# Designing a nanobody against an archaeal AsnC family regulator

The target is an archaeal transcriptional regulator of the AsnC family, or possibly one domain of it.

Target sequence: METVYVLINVESGALEPVMKKIAEMKNVKDVAVVTGAYDILARIEGEYITDVLTSVVRGIRQIEGVTYTETLVVVKL

Starting nanobody: QVQLVESGGGSVQAGGSLRLSCAASGVTDNIDTEGWFRQAPGKQREFVAAIYVYSGRTYYADSVKGRFTITRDNAKNTMYLQMDSLKPEDTAVYYCNAEVREREGGYETYWGQGTQVTVSS

Predicted complex (target, then binder):
């Protein structure tokens, strides 16, 4: 099981619609509005990291109103 | 900072052809992927086609395979969509899109303003 966190920025006024679309996506396990330099933090889990990156994270970037994503891959120590 | 400008939209009879262009300007060195999306009235925006800038690898939605061809002129930073055998169902506003790598794991997305394609039966 592979886990990533995605930091997301959106256009003004797009926060709620984008949140709702992300919450509906396959493999999205949690989504929250956060403070700081980013608008949304999402946690995504999948069996294969390549599927997560190419199908789920790219899908987030294609939502109307999303302007930036940054993917943080969980490192197990 | 990437600006995307679509052109080439218009009206055509079913069975006809159109060629869309998307010119990219600004800081274009880190464009990773470009693509076309479309939105018909009352529907969600949907993927049409994409091209990876360096490899030239292309991808198409099933609904347009064999009818649409995406290409890119890297010297001009211009992407094209050749649309053949057009159907009324292809009627939509077409948007070009670019994903720009800003840092490891970080991508900015840019969209054009859209160009209308209308296919009459």
């Amino acid at each position: 099981m592979e886990t990533v966190y995605v930091l997301i920025n959106v256009e003004s006024g797009a926060l709620e619609p984008v949140m709702k679309k992300i919450a509906e996506m396959k493999n999205v396990k949690d989504v929250a509005v956060v403070t700081g330099a980013y608008d949304i933090l999402a946690r995504i889990e999948g069996e294969y990291i390549t599927d997560v990156l190419t199908s789920v994270v790219r899908g987030i970037r294609q939502i109307e109103g999303v302007t930036y994503t940054e993917t943080l891959v969980v490192v197990k120590l | 900072q990437v600006q995307l400008v679509e052109s080439g939209g218009g009206s055509v009879q079913a069975g006809g052809s159109l060629r869309l262009s998307c010119a990219a300007s600004g800081v274009t060195d880190n464009i990773d992927t470009e693509g076309w999306f479309r939105q018909a009235p009352g529907k969600q925006r949907e993927f049409v086609a994409a091209i990876y800038v360096y490899s030239g690898r292309t991808y198409y939605a099933d609904s347009v395979k064999g009818r649409f061809t995406i290409t890119r002129d890297n010297a001009k930073n211009t992407m094209y969509l050749q649309m053949d055998s057009l159907k009324p169902e292809d009627t939509a506003v077409y948007y070009c899109n670019a994903e720009v790598r800003e840092r490891e794991g970080g991508y900015e997305t840019y969209w054009g303003q859209g160009t209308q394609v209308t296919v009459s039966s």

The target's site spans helix residues K21, L53, R58, R61 and Q62, loop residues E64 and V66, and strand residues T67 to T71 and V73. Numbering is sequential along each chain, rather than following an antibody scheme.

Every structure and outcome here is computed, not measured. Each mutant is made from, and compared with, the best design so far, and a replacement is carried forward only where stated.

## G105L

Problem: The binder's G105, in CDR3, makes a backbone hydrogen bond with the target's T71. Would G105L make the complex more or less stable?

Solution: More stable, by prediction, and G105L is carried forward. Leucine keeps the bond and packs against the target's L53 and T71, probably burying nonpolar surface that glycine cannot reach. The binder's R45 stops packing against the target's E64.

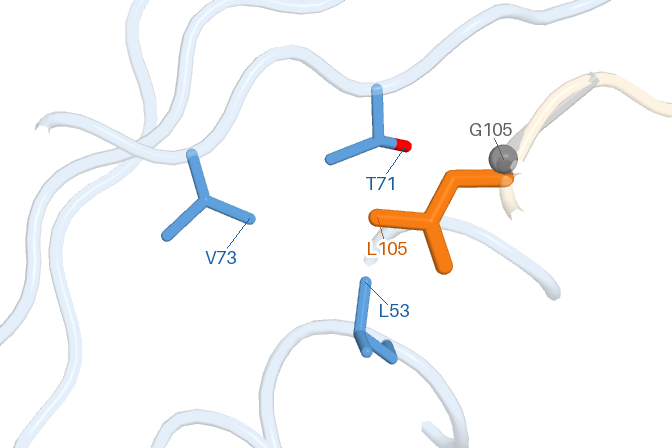
G105L near the target's L53, T71 and V73, with the old side chain gray, the new one orange and target residues blue. Only one of the repeated predictions is pictured each time, with dashes for its possible hydrogen bonds; a bond that most other predictions lack is treated as absent in the text.

## G106Y

Problem: G106 in CDR3 grazes the target's Y68, T69 and E70. What is the predicted effect of G106Y on binding?

Solution: Strongly negative. The mutant has no reliable placement on the target. A ring may not fit so near the strand, or the loop may need glycine's flexibility.

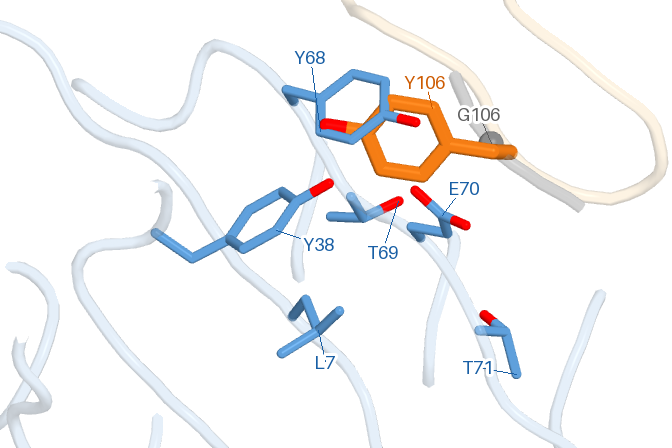
G106Y laid onto the earlier pose, near the target's Y38 and Y68 to T71.

## E99H

Problem: E99 in CDR3 forms salt bridges with the target's R58 and R61 and packs against R61. How does E99H compare in predicted affinity?

Solution: It falls far short, and the model cannot dock it with confidence. Histidine lacks the negative charge that likely anchors these arginines.

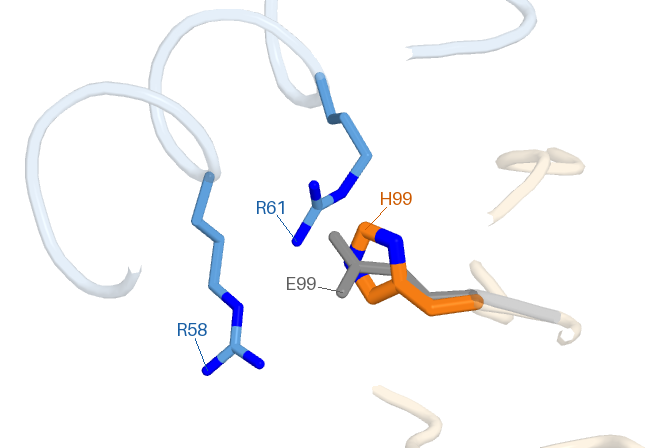
E99H laid onto the earlier pose, beside the target's R58 and R61.

## Y107F

Problem: Y107 in CDR3 lies against the target's R61 and makes a backbone hydrogen bond with T69. Would Y107F raise or lower stability?

Solution: Predicted stability rises, and Y107F is carried forward. Both interactions persist, so the contacts do not explain the gain. Tyrosine's hydroxyl may be a poor fit here.

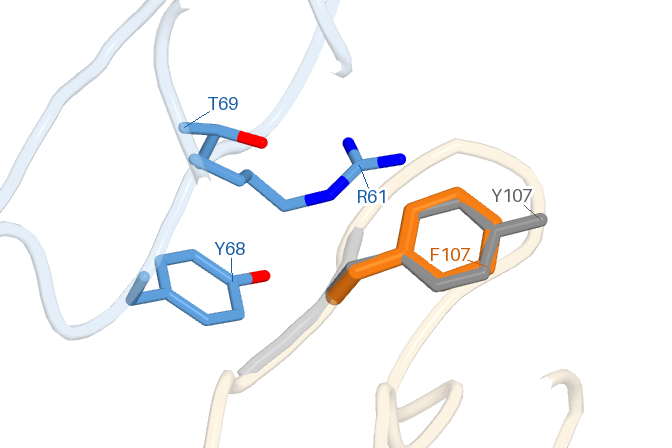
Y107F with the target's R61, Y68 and T69.

## A50L

Problem: A50 in CDR2 has no consistent contact with the target. What does A50L do to predicted binding?

Solution: The effect is strongly negative, leaving the complex's arrangement uncertain. No direct contact accounts for this, though leucine might crowd the nanobody's own structure.

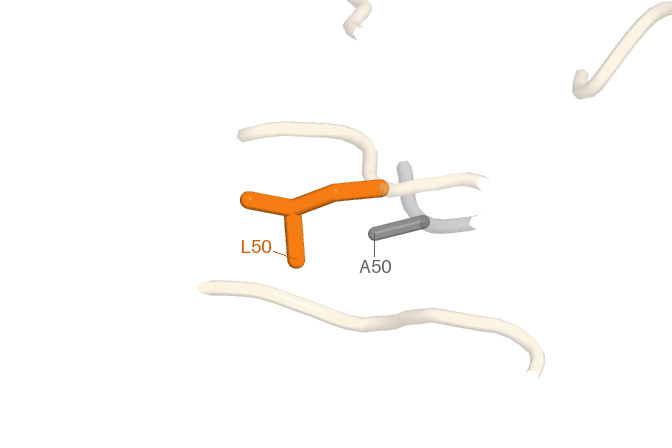
A50L, with no target residue near enough to draw.

## E108S

Problem: E108 in CDR3 packs against the target's Y68. How does the E108S mutant compare with the best design so far?

Solution: It is predicted to outperform it, and E108S is carried forward. Serine only brushes the target's T67 and Y68, so added contact is not the explanation. Shedding a long, charged side chain may ease the fit.

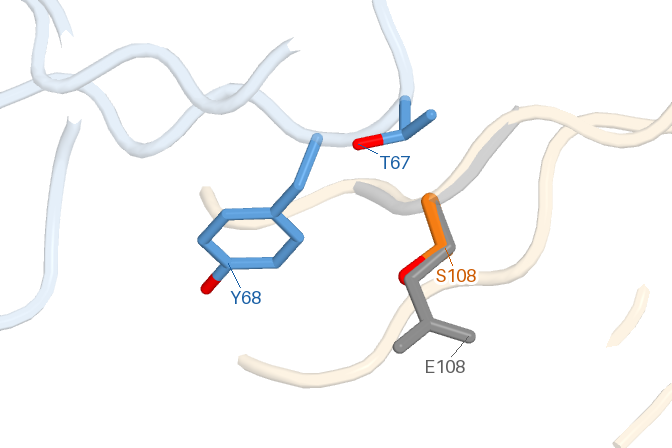
E108S beside the target's T67 and Y68.

## G106F

Problem: The binder's G106 lightly touches the target's Y68 to E70. Would the complex be more or less stable with G106F?

Solution: Far less stable, by prediction, with no dependable binding geometry. Phenylalanine fares like tyrosine, suggesting that the hydroxyl was not the obstacle.

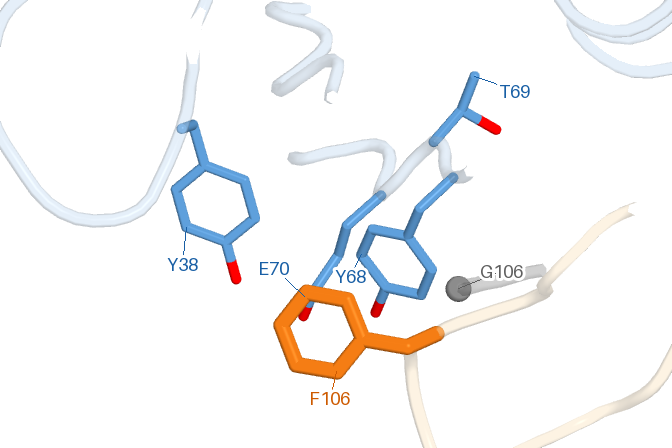
G106F laid onto the earlier pose, near the target's Y38, Y68, T69 and E70.

## F107W

Problem: The binder's F107 rests on the target's R61, with its backbone bonded to T69. What is the expected effect of F107W on binding?

Solution: Strongly negative. Tryptophan retains both interactions, so they leave the drop unexplained. Its larger ring system may strain the fit.

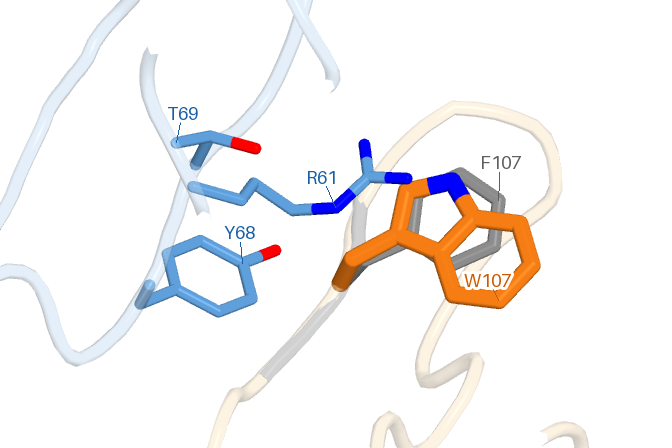
F107W with the target's R61, Y68 and T69.

## Y52D

Problem: Y52 in CDR2 initially hydrogen-bonds to the target's R58 but now only skims it. How does Y52D compare in predicted affinity?

Solution: It closely matches the best design so far and is not kept. Aspartate makes no lasting target contact, probably being too short to pair with R58.

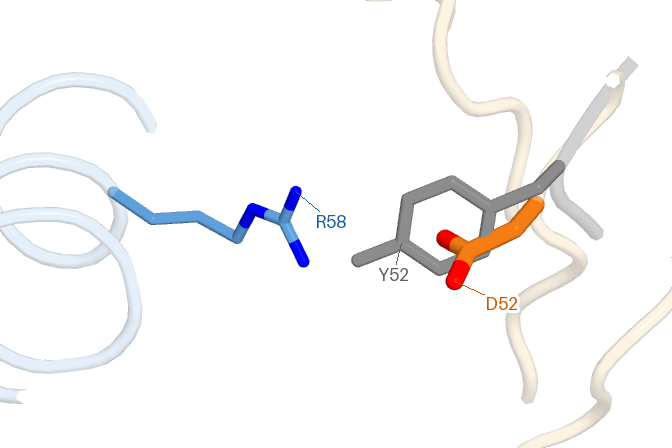
Y52D near the target's R58.

## L105G

Problem: The binder's L105 packs against the target's L53 and T71 and bonds to T71's backbone. Would the reversal L105G raise or lower stability?

Solution: Predicted stability falls sharply. Glycine holds no regular contact, and the salt bridges from binder E99 to target R58 and from binder R103 to target E70 disappear. Leucine seems to seat the whole loop.

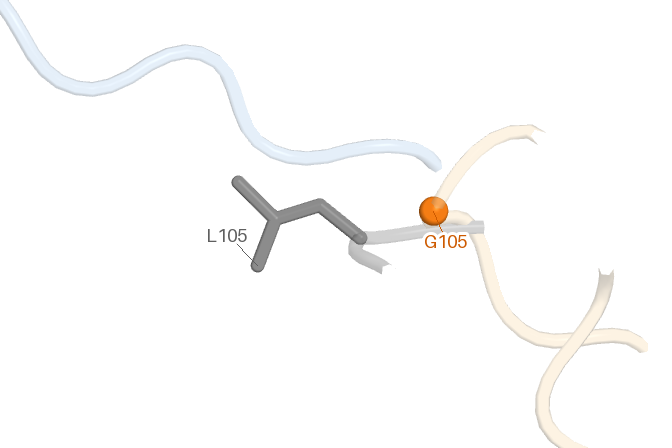
L105G, with the old binder laid onto the new pose and no target residue near enough to draw.

## F107L

Problem: The binder's F107 contacts the target's R61 and T69. What does F107L do to predicted binding?

Solution: The effect is strongly negative, and no convincing pose emerges. Nonpolar character alone seems insufficient, perhaps because leucine offers arginine no flat face.

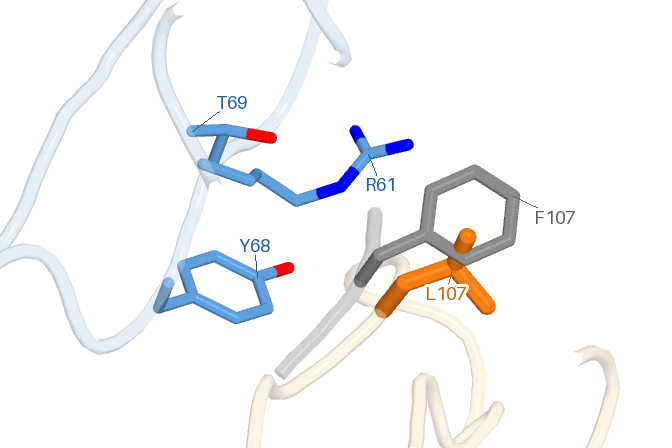
F107L laid onto the earlier pose, with the target's R61, Y68 and T69.

## F107E

Problem: The ring of the binder's F107 lies against the target's positively charged R61. How does F107E compare in predicted affinity?

Solution: It falls far short, and its position on the target is uncertain. An opposite charge apparently cannot substitute for the ring, and might repel the binder's E99, which already pairs with R61.

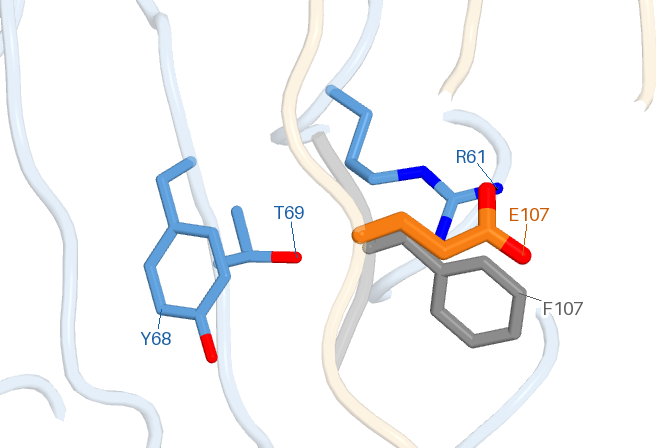
F107E with the target's R61, Y68 and T69.

## Y52F

Problem: The binder's Y52 makes glancing contact with the target's R58. Would Y52F make the complex more or less stable?

Solution: About equally stable, by prediction, and it is not kept. Phenylalanine touches R58 just as lightly. Taken with Y52D, this suggests that neither ring nor hydroxyl contributes much.

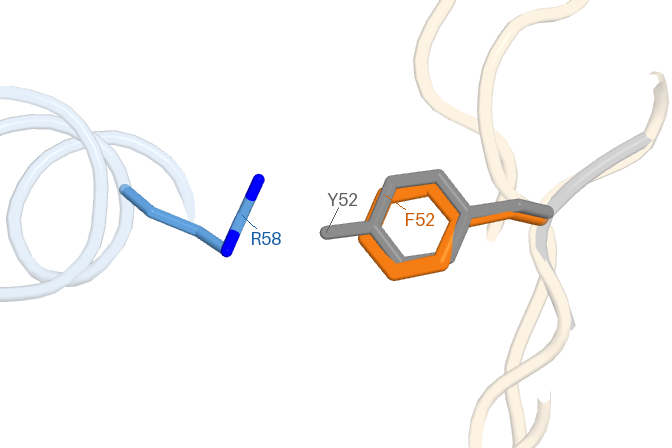
Y52F near the target's R58.

## G106H

Problem: The binder's G106 sits lightly against the target's Y68 to E70. What is the expected effect of G106H on binding?

Solution: Strongly negative, again without a trustworthy pose. Even a smaller, polar ring is rejected, consistent with tight space or a need for glycine's backbone freedom.

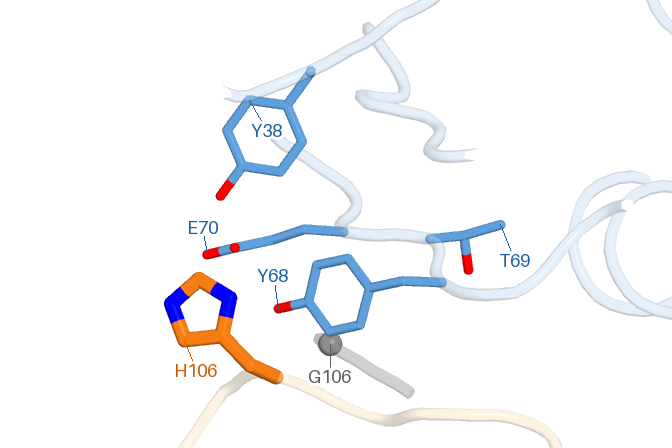
G106H laid onto the earlier pose, near the target's Y38, Y68, T69 and E70.

## D32N

Problem: D32 in CDR1 starts with a salt bridge to the target's R58 but now only grazes it. How does D32N compare in predicted affinity?

Solution: It falls far short. Asparagine makes no persistent contact, and the binder's L105 stops packing against the target's L53. The two side chains are similar in size, so aspartate's charge probably helps orient the binder.

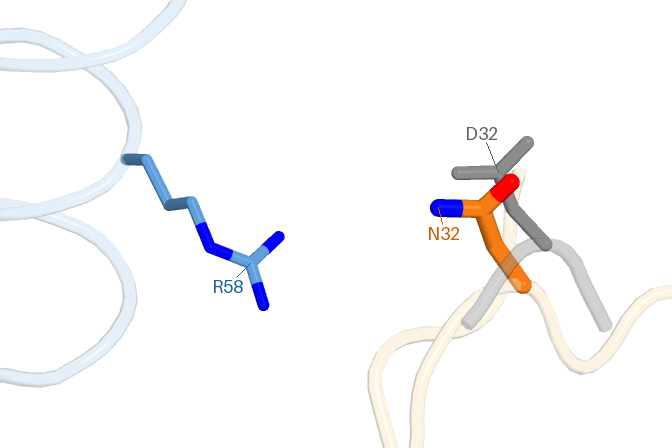
D32N near the target's R58.

## T33E

Problem: T33 in CDR1 just brushes the target's R58. Would T33E raise or lower stability?

Solution: Predicted stability falls. Glutamate gains a salt bridge to R58, but the binder's E99 loses its own. The binder's T109 also loses its packing on the target's R61 and its hydrogen bond to V66's backbone. The new acid appears to compete with E99 and shift CDR3.

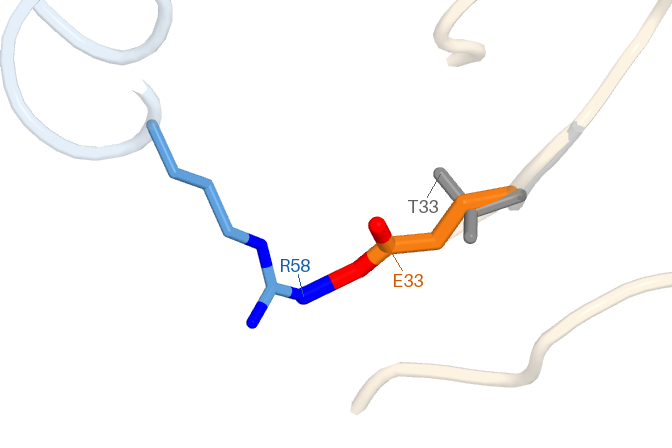
T33E beside the target's R58.

## What this target wants from a binder

The best design overall is G105L+Y107F+E108S. It is predicted to bind far better than the starting nanobody, with a confidently modelled interface.

Final sequence: QVQLVESGGGSVQAGGSLRLSCAASGVTDNIDTEGWFRQAPGKQREFVAAIYVYSGRTYYADSVKGRFTITRDNAKNTMYLQMDSLKPEDTAVYYCNAEVRERELGFSTYWGQGTQVTVSS

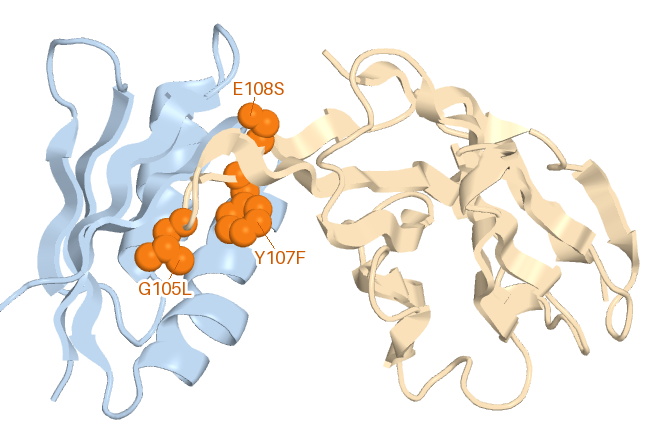
The final complex, with the target pale blue, the binder pale orange and the replaced side chains as orange spheres.

The predictions favor a CDR3 that runs along the target's strand, with binder residues 105, 107 and 109 making backbone hydrogen bonds to T71, T69 and T67. They favor leucine at 105 to cover the target's L53, phenylalanine at 107 against R61, and glutamate at 99 to pair with R58 and R61. Glycine suits 106, serine is preferred to glutamate at 108, and aspartate to asparagine at 32. Position 52 tolerates both replacements tried.

Other modelled contacts, untested by replacement, place binder F37 on target Q62, binder E102 on target Y68, binder R103 in a salt bridge with target E70, and binder T109 against target R61 and V66.

In the binder, the predictions argue against rings at 106, glycine at 105, histidine at 99 and leucine at 50. They also disfavor tryptophan, leucine or glutamate at 107, and glutamate at 33, where a new salt bridge comes at the expense of existing contacts.